How does a protein grip a stretch of beta structure where charged, polar and greasy side chains sit side by side? That was the problem posed by this site on a C-type lysozyme inhibitor domain-containing protein from Alphaproteobacteria. Its strands presented four arginines, an aspartate, two isoleucines and a tyrosine among small polar residues, next to a short loop.

The target sequence was: MRTPEIRSLFQNALLLAAASYLLAGCDELTRFTQERYECGNNPNGLVEIDFREFKKGSEAAVTFTDETIKMPIIESSDERFTLASQGLIVRVDRGSGTIRLTRGTSYRNVKCKKSKFRM

The binder, a nanobody numbered sequentially along its chain, started as: EVQLLESGGGLVQAGDSLRLSCAASGRTSDIFPMGWFRQAPGKEREFVAAINWIDGSTYYADSVKGRFTISRDNAKNTVYLQMNSLKPEDTAIYYCAAGDPFYDGSLLNPKSYQYWGQGTQVTVSS

Computed backbone of the complex, before any changes:
Amino acid sequence: MRTPEIRSLFQNALLLAAASYLLAGCDELTRFTQERYECGNNPNGLVEIDFREFKKGSEAAVTFTDETIKMPIIESSDERFTLASQGLIVRVDRGSGTIRLTRGTSYRNVKCKKSKFRM
Amino acid sequence: EVQLLESGGGLVQAGDSLRLSCAASGRTSDIFPMGWFRQAPGKEREFVAAINWIDGSTYYADSVKGRFTISRDNAKNTVYLQMNSLKPEDTAIYYCAAGDPFYDGSLLNPKSYQYWGQGTQVTVSS
């Protein structure tokens, strides 16, 4: 759910860019499949992973209780995503929703619920 | 269940090399965190080397850095420990260990490993 402040900004942008929005909006709505992993309360502090694009080299948003990190996808298949940035590695099992986190010698495991969006 | 079988130990002279192997069998549908530990007589079991099962990154105890190399052959479900420039201080029983990735843990901590081999003796004479 977006904040009212964000909604106001979108309404203003729509009014100022109506012609450009009409052309770009249709392409954006038909191009993206979104895949999101929502993690309940867990001891590892992982809240959500949000994939807006699935190809290698694209970024996914990884949200922890205290920060969101944009991480590049370094491997992508029907079965898995692997994300890596600054010593953190995140492997997503797309079938089970199991998320494996490793940094250095530490590794953590979080079960998350997969949601898929066709917008 | 995972079963681990070490091989390659023996008696060698200081300065020699040995290569230890650890073959994993049983439940092999997952790739596991794996490492090598050792226990010298009268001492606690200590970390030697580990390999991260996701990206293959490797970690070593300070006492073996530059001399030992851990590697993994995923097709054979086998990890190796190449031990070069062996010293009498390397004399120990060497254990292969594997952890269940569904648990939180650390590659350095023996308590993070659920499966252990029976060990292979390495003796380095001066």

Every structure and every verdict on binding here came from computation, and none from experiment. Each trial altered the best design so far, called the reference, and was compared with it.

At the start, the binder's CDR3 ran alongside target residues 105 to 109, making backbone hydrogen bonds. Its CDR2 touched target Ile89, Arg91 and the loop at Gly104 and Thr105, while Pro33 of CDR1 rested on target Tyr107.

The first trial, Ile54Asp in CDR2, came out ahead in the prediction and became the reference. Isoleucine had simply leaned on target Arg91. Aspartate kept that contact and added a salt bridge to target Arg100, so the likely benefit was a negative charge beside two positive ones. Nearby, binder Phe32 settled onto target Arg100 and Tyr107, while binder Trp53 left that tyrosine.

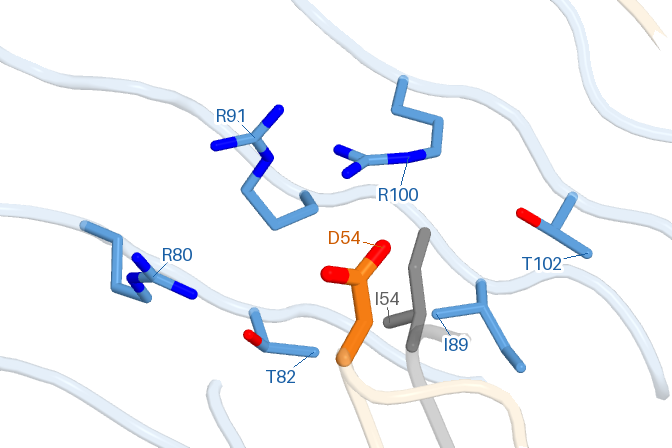
Ile54Asp near target Arg91 and Arg100, with the old side chain gray, the new one orange and target residues blue. Throughout, dashed lines are the polar contacts of just the one model drawn; the discussion ignores those that don't recur across predictions.

Pro33Leu/Ser106Trp fell far behind in the prediction. Binder Pro33 had packed on target Tyr107, and Ser106 in CDR3 had only grazed target residues 105 to 107. The variant had no reliable docked position, so its contacts could not be read. Both substitutions added bulk, and either might have caused crowding.

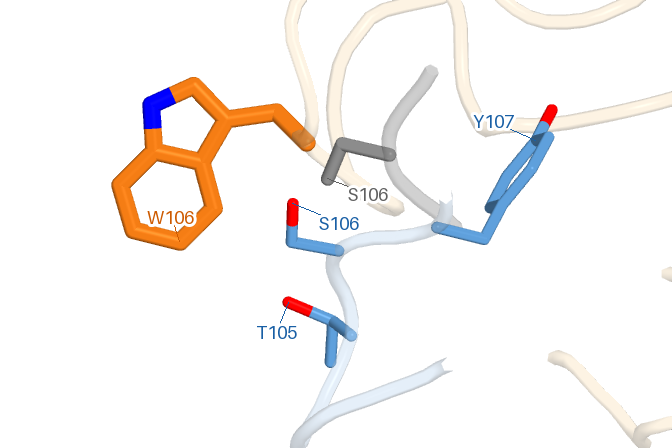
Ser106Trp laid onto the earlier pose, beside target Thr105, Ser106 and Tyr107.

With Pro33His/Asp54Phe, the design again came out far behind. Histidine scarcely reached target Tyr107, and phenylalanine lay against target Glu75, giving up the contacts with Arg91 and Arg100. Binder Asp100 now formed salt bridges with those arginines, which suggested a shifted pose, but that did not rescue the pair.

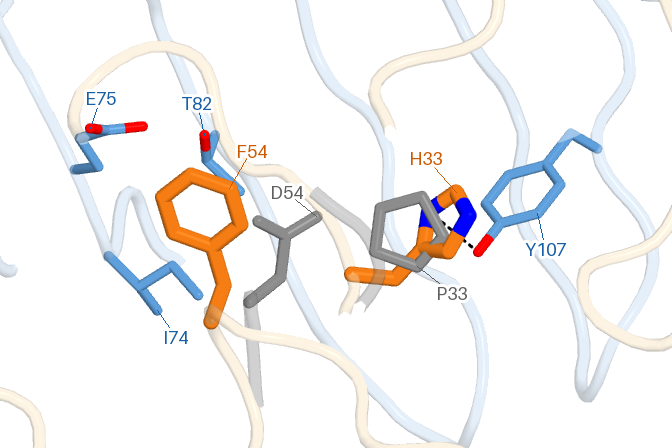
Asp54Phe and Pro33His, with the old binder laid onto the new pose, near target Glu75, Thr82 and Tyr107.

Phe32Tyr, in CDR1, finished behind the reference. Both rings packed on target Arg100 and Tyr107, so the contacts did not explain the difference. Perhaps the added hydroxyl gave up water without finding a partner.

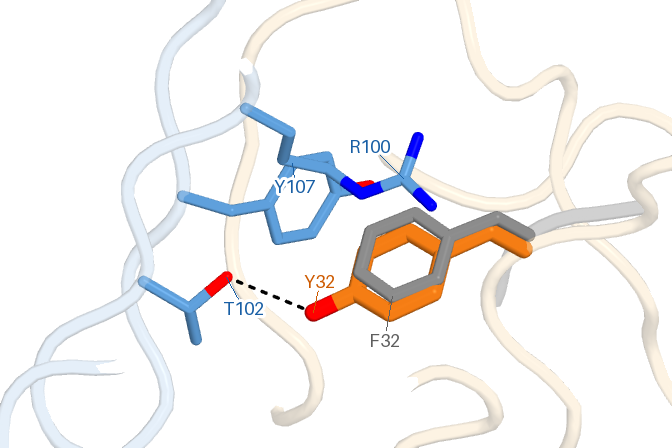
Phe32Tyr beside target Arg100, Thr102 and Tyr107.

The prediction for Ser29Gly was about level with the reference, which stayed in place. This CDR1 serine had only brushed target Arg80, and glycine made no lasting contact. Binder Phe102 also lost a contact with target Thr98, evidently at little cost.

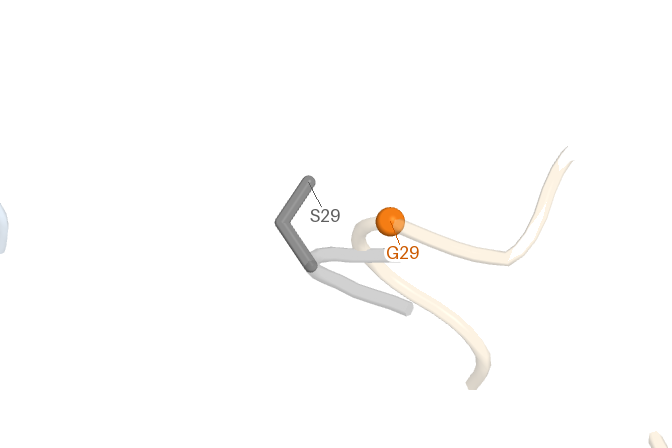
Ser29Gly, with no target residue close enough to be drawn.

Next came Asp104Leu/Ser112Gly in CDR3, which landed far behind. Binder Asp104 had packed on target Arg108 and hydrogen-bonded to the backbone of Asn109, while the backbone of binder Ser112 had bonded to target Tyr107. No dependable pose emerged for the variant. Leucine cannot make aspartate's side-chain bond and glycine may have loosened the loop, but their effects could not be separated.

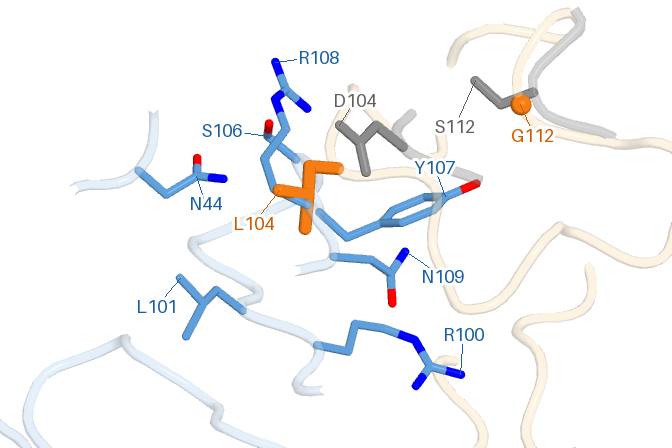
Asp104Leu and Ser112Gly laid onto the earlier pose, near target Tyr107, Arg108 and Asn109.

Asp54Glu/Tyr59Leu, both in CDR2, also trailed far behind in the prediction. Glutamate preserved the salt bridge to target Arg100 and packed on Ile89 and Arg91. Leucine still touched target Thr105 but lost the tyrosine's packing and backbone-directed hydrogen bond at target Gly104. That missing anchor was a plausible cause, although the longer acid might also have fitted poorly.

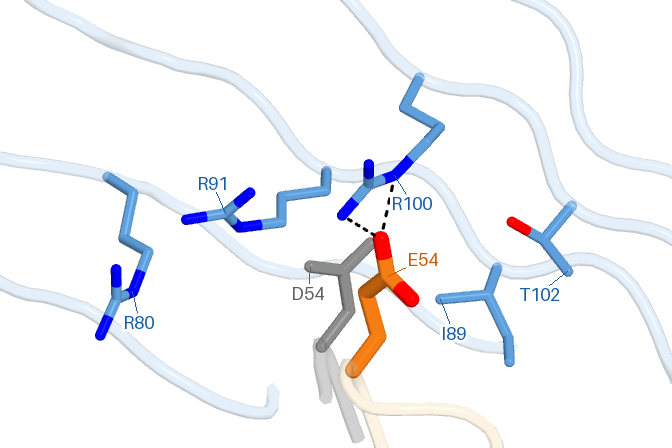
Asp54Glu among target Ile89, Arg91 and Arg100.

Leu107Phe, in CDR3, came out ahead and was carried forward. Leucine had packed on target Thr105 and Tyr107, with a backbone-to-backbone hydrogen bond to Thr105. Phenylalanine retained all of this and reached target Thr102 as well, so its broad, flat ring probably covered the patch more fully. Binder Ser106 gained a hydrogen bond to the backbone of target Thr105, although binder Tyr59 stopped packing on target Gly104.

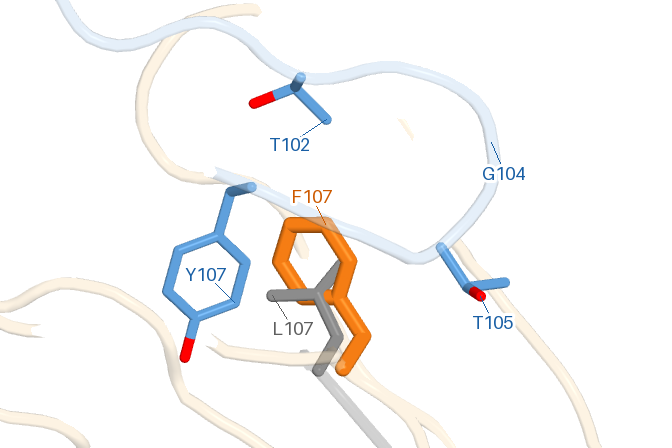
Leu107Phe against target Thr102, Thr105 and Tyr107.

Asp104Glu put the design behind the new reference. The binder's aspartate had by now been bonding to both the backbone and the side chain of target Asn109. Glutamate, one carbon longer, traded those bonds for a salt bridge with target Arg108, and the backbone of binder Gly105 lost its bond to that arginine. Here, well-placed hydrogen bonds seemed to be worth more than a new charge pair.

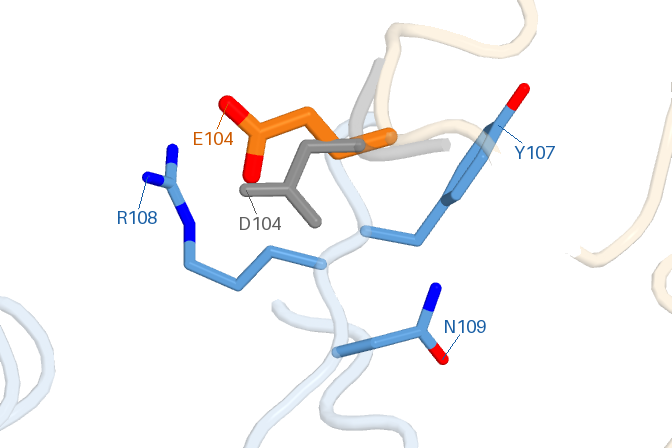
Asp104Glu near target Arg108 and Asn109.

The reversal Asp54Ile came out far behind in the prediction. In this reference, the aspartate had formed salt bridges with both target Arg91 and Arg100, whereas isoleucine only skimmed Thr82 and Arg91. As a single substitution, it supported the inference that the binder needed a charge partner for those arginines.

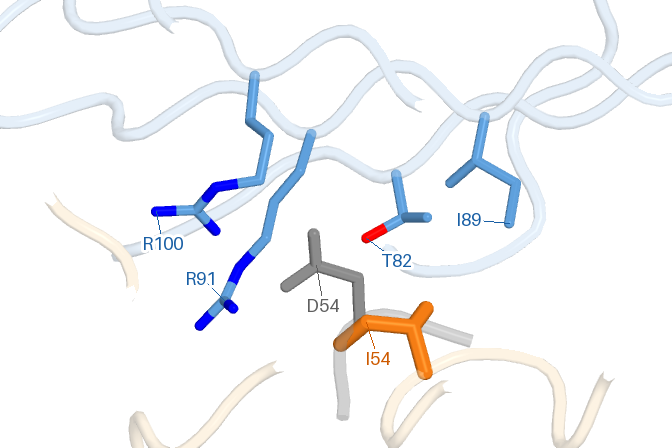
Asp54Ile near target Thr82, Arg91 and Arg100.

Asp30Ser left the prediction essentially unchanged and was not kept. This CDR1 aspartate had also formed a salt bridge with target Arg91, and serine made no stable contact. The bridge was apparently dispensable, perhaps because binder Asp54 already served that arginine.

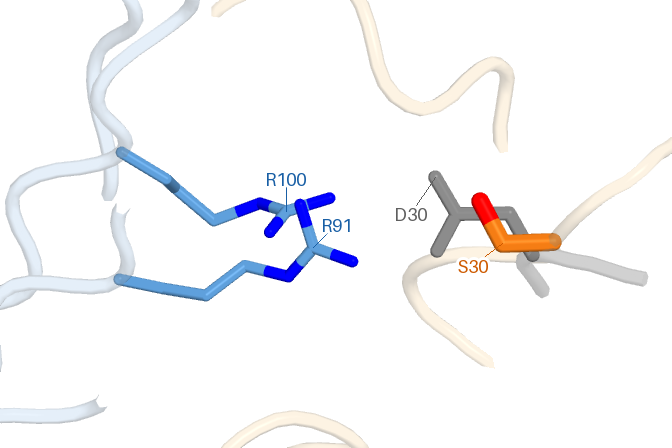
Asp30Ser near target Arg91 and Arg100.

Asp30Gln/Pro101Met likewise finished about level, and the reference stood. Glutamine gave up the same salt bridge. In CDR3, methionine kept the proline's hydrogen bond to target Asn109, which was understandable because the binder made it through its backbone.

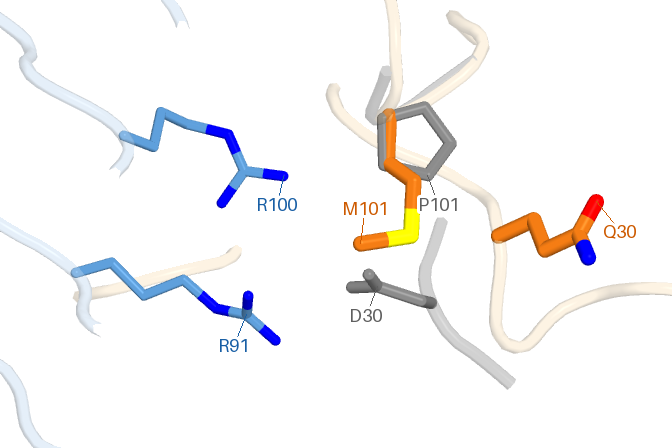
Pro101Met and Asp30Gln, with target Arg91 and Arg100.

For Asp104Val/Phe107Ile, the prediction dropped far behind. Valine still packed on target Arg108 but made neither hydrogen bond to Asn109, and isoleucine no longer reached target Thr102. Binder Tyr103, Gly105 and Ser106 each lost a hydrogen bond too. Both new side chains branch close to the backbone, and together they may have disturbed the fit of CDR3 along the target strand.

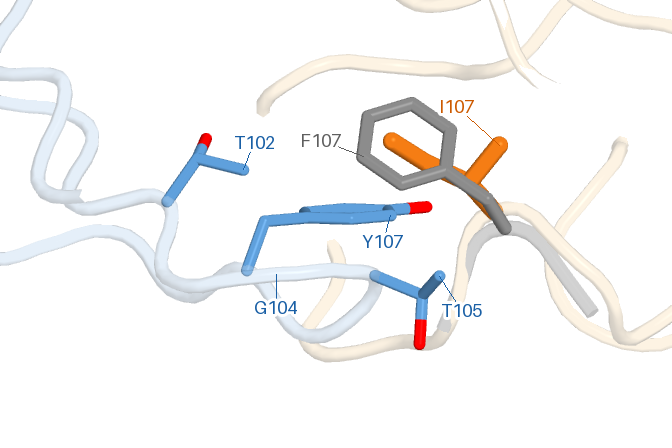
Phe107Ile beside target Thr102, Thr105 and Tyr107.

Trp53Asp/Phe102Asn came out ahead in the prediction and became the reference. The CDR2 tryptophan had no longer held any steady contact, and its replacement just grazed target Arg80. In CDR3, phenylalanine and asparagine alike only brushed target Asn109. The backbone of binder Asp54 gained a hydrogen bond to target Thr82. Shedding two underused aromatic groups or adding negative charge near the arginines might have helped, but neither substitution was tested alone.

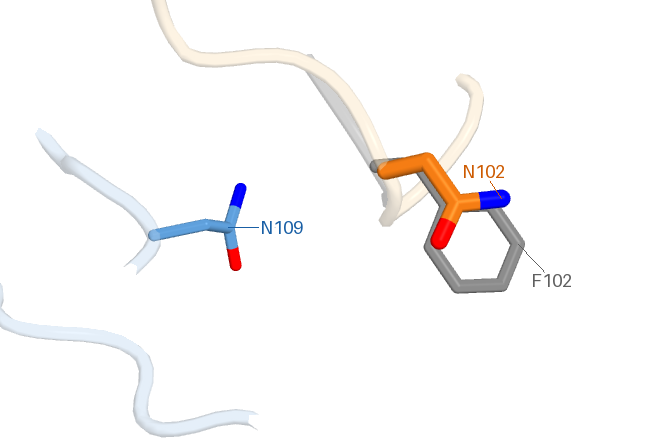
Phe102Asn near target Asn109.

Asn52Gly, in CDR2, slipped behind. Asparagine had made only slight contact with target Ile89 and Thr102, and glycine made none that lasted, yet the neighbors rearranged. Binder Asp53 gained salt bridges to target Arg91 and Arg100, while binder Asp54 lost its packing on Arg91 and its backbone bonds to target Arg80 and Thr82. Asn52 may therefore have helped to shape the loop.

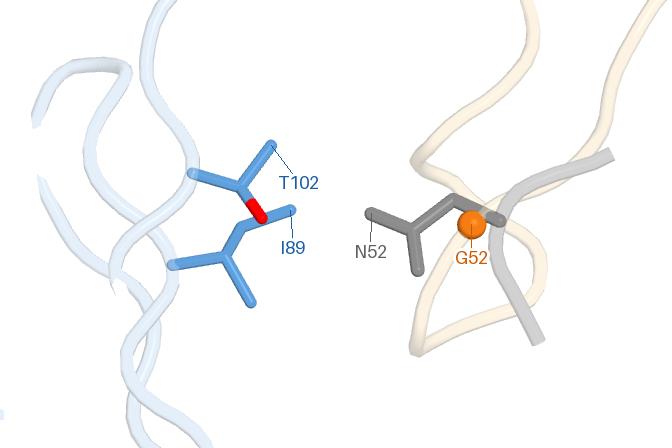
Asn52Gly near target Ile89 and Thr102.

Pro33Leu/Asn52Phe ended far behind the reference. Leucine packed on target Tyr107 as proline had, and the new phenylalanine lay on target Arg100 and Tyr107. Binder Phe32 lost exactly those two contacts, as though displaced, and binder Asp54 lost its bond to target Thr82. Gains elsewhere, including a salt bridge from binder Asp55 to target Arg100, did not compensate for the pair.

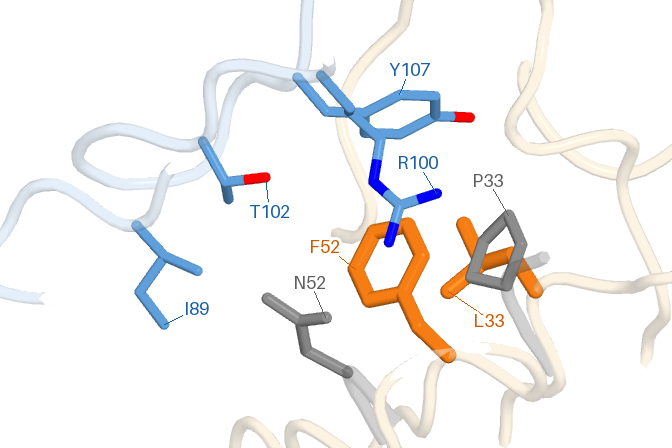
Asn52Phe and Pro33Leu near target Ile89, Arg100 and Tyr107.

Gly105Arg/Phe107Tyr, in CDR3, came out far behind in the prediction. Binder Gly105 had made backbone hydrogen bonds to target Tyr107 and Arg108, and binder Phe107 had covered the patch around target Thr102. The variant could not be placed with confidence. A bulky positive side chain near target Arg108 could have been responsible, as could the added hydroxyl.

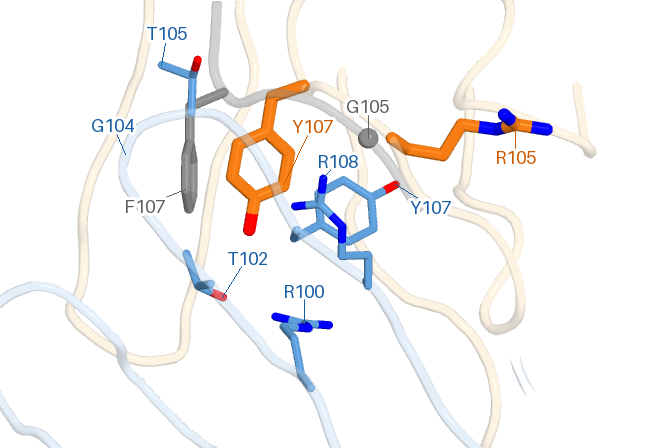
Phe107Tyr and Gly105Arg laid onto the earlier pose, near target Thr102, Tyr107 and Arg108.

The best design overall thus carried Trp53Asp/Ile54Asp/Phe102Asn/Leu107Phe. It came out far ahead of the start in the prediction, with a confidently modelled interface, although binder Asp30 now sat near the like charge of target Asp93.

Its sequence was: EVQLLESGGGLVQAGDSLRLSCAASGRTSDIFPMGWFRQAPGKEREFVAAINDDDGSTYYADSVKGRFTISRDNAKNTVYLQMNSLKPEDTAIYYCAAGDPNYDGSFLNPKSYQYWGQGTQVTVSS

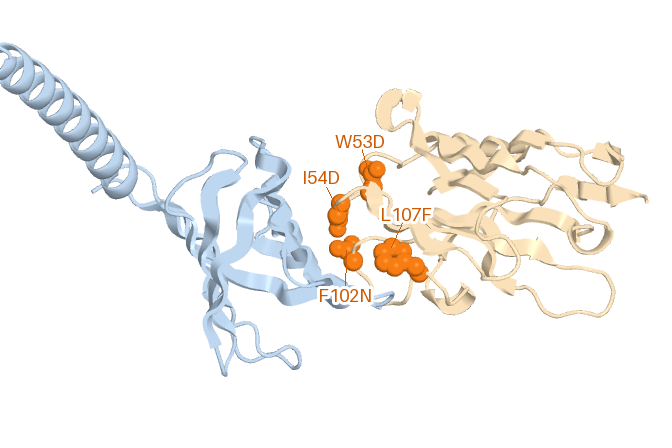
The whole final complex, with the target pale blue, the binder pale orange and the side chains that differ from the start as orange spheres.

What, then, did this target want from a binder? The predictions favored aspartate at binder position 54, facing target Arg91 and Arg100, and phenylalanine at 107, spread over target Thr102, Thr105 and Tyr107. They favored the short aspartate at binder 104 for its hydrogen bonds to target Asn109, phenylalanine over tyrosine at 32, and asparagine at 52. Binder Pro33, Tyr59 and Gly105 looked worth keeping, and polar residues at 53 and 102 worth adopting, though all that evidence came from paired substitutions. Binder positions 29, 30 and 101 tolerated the changes tried.

The predictions disfavored hydrophobic replacements for Asp54 or Asp104, and pairs that added bulk around target Tyr107. They also argued against chasing salt bridges for their own sake, since new ones did not pay when the existing hydrogen bonds of CDR2 or CDR3 were lost.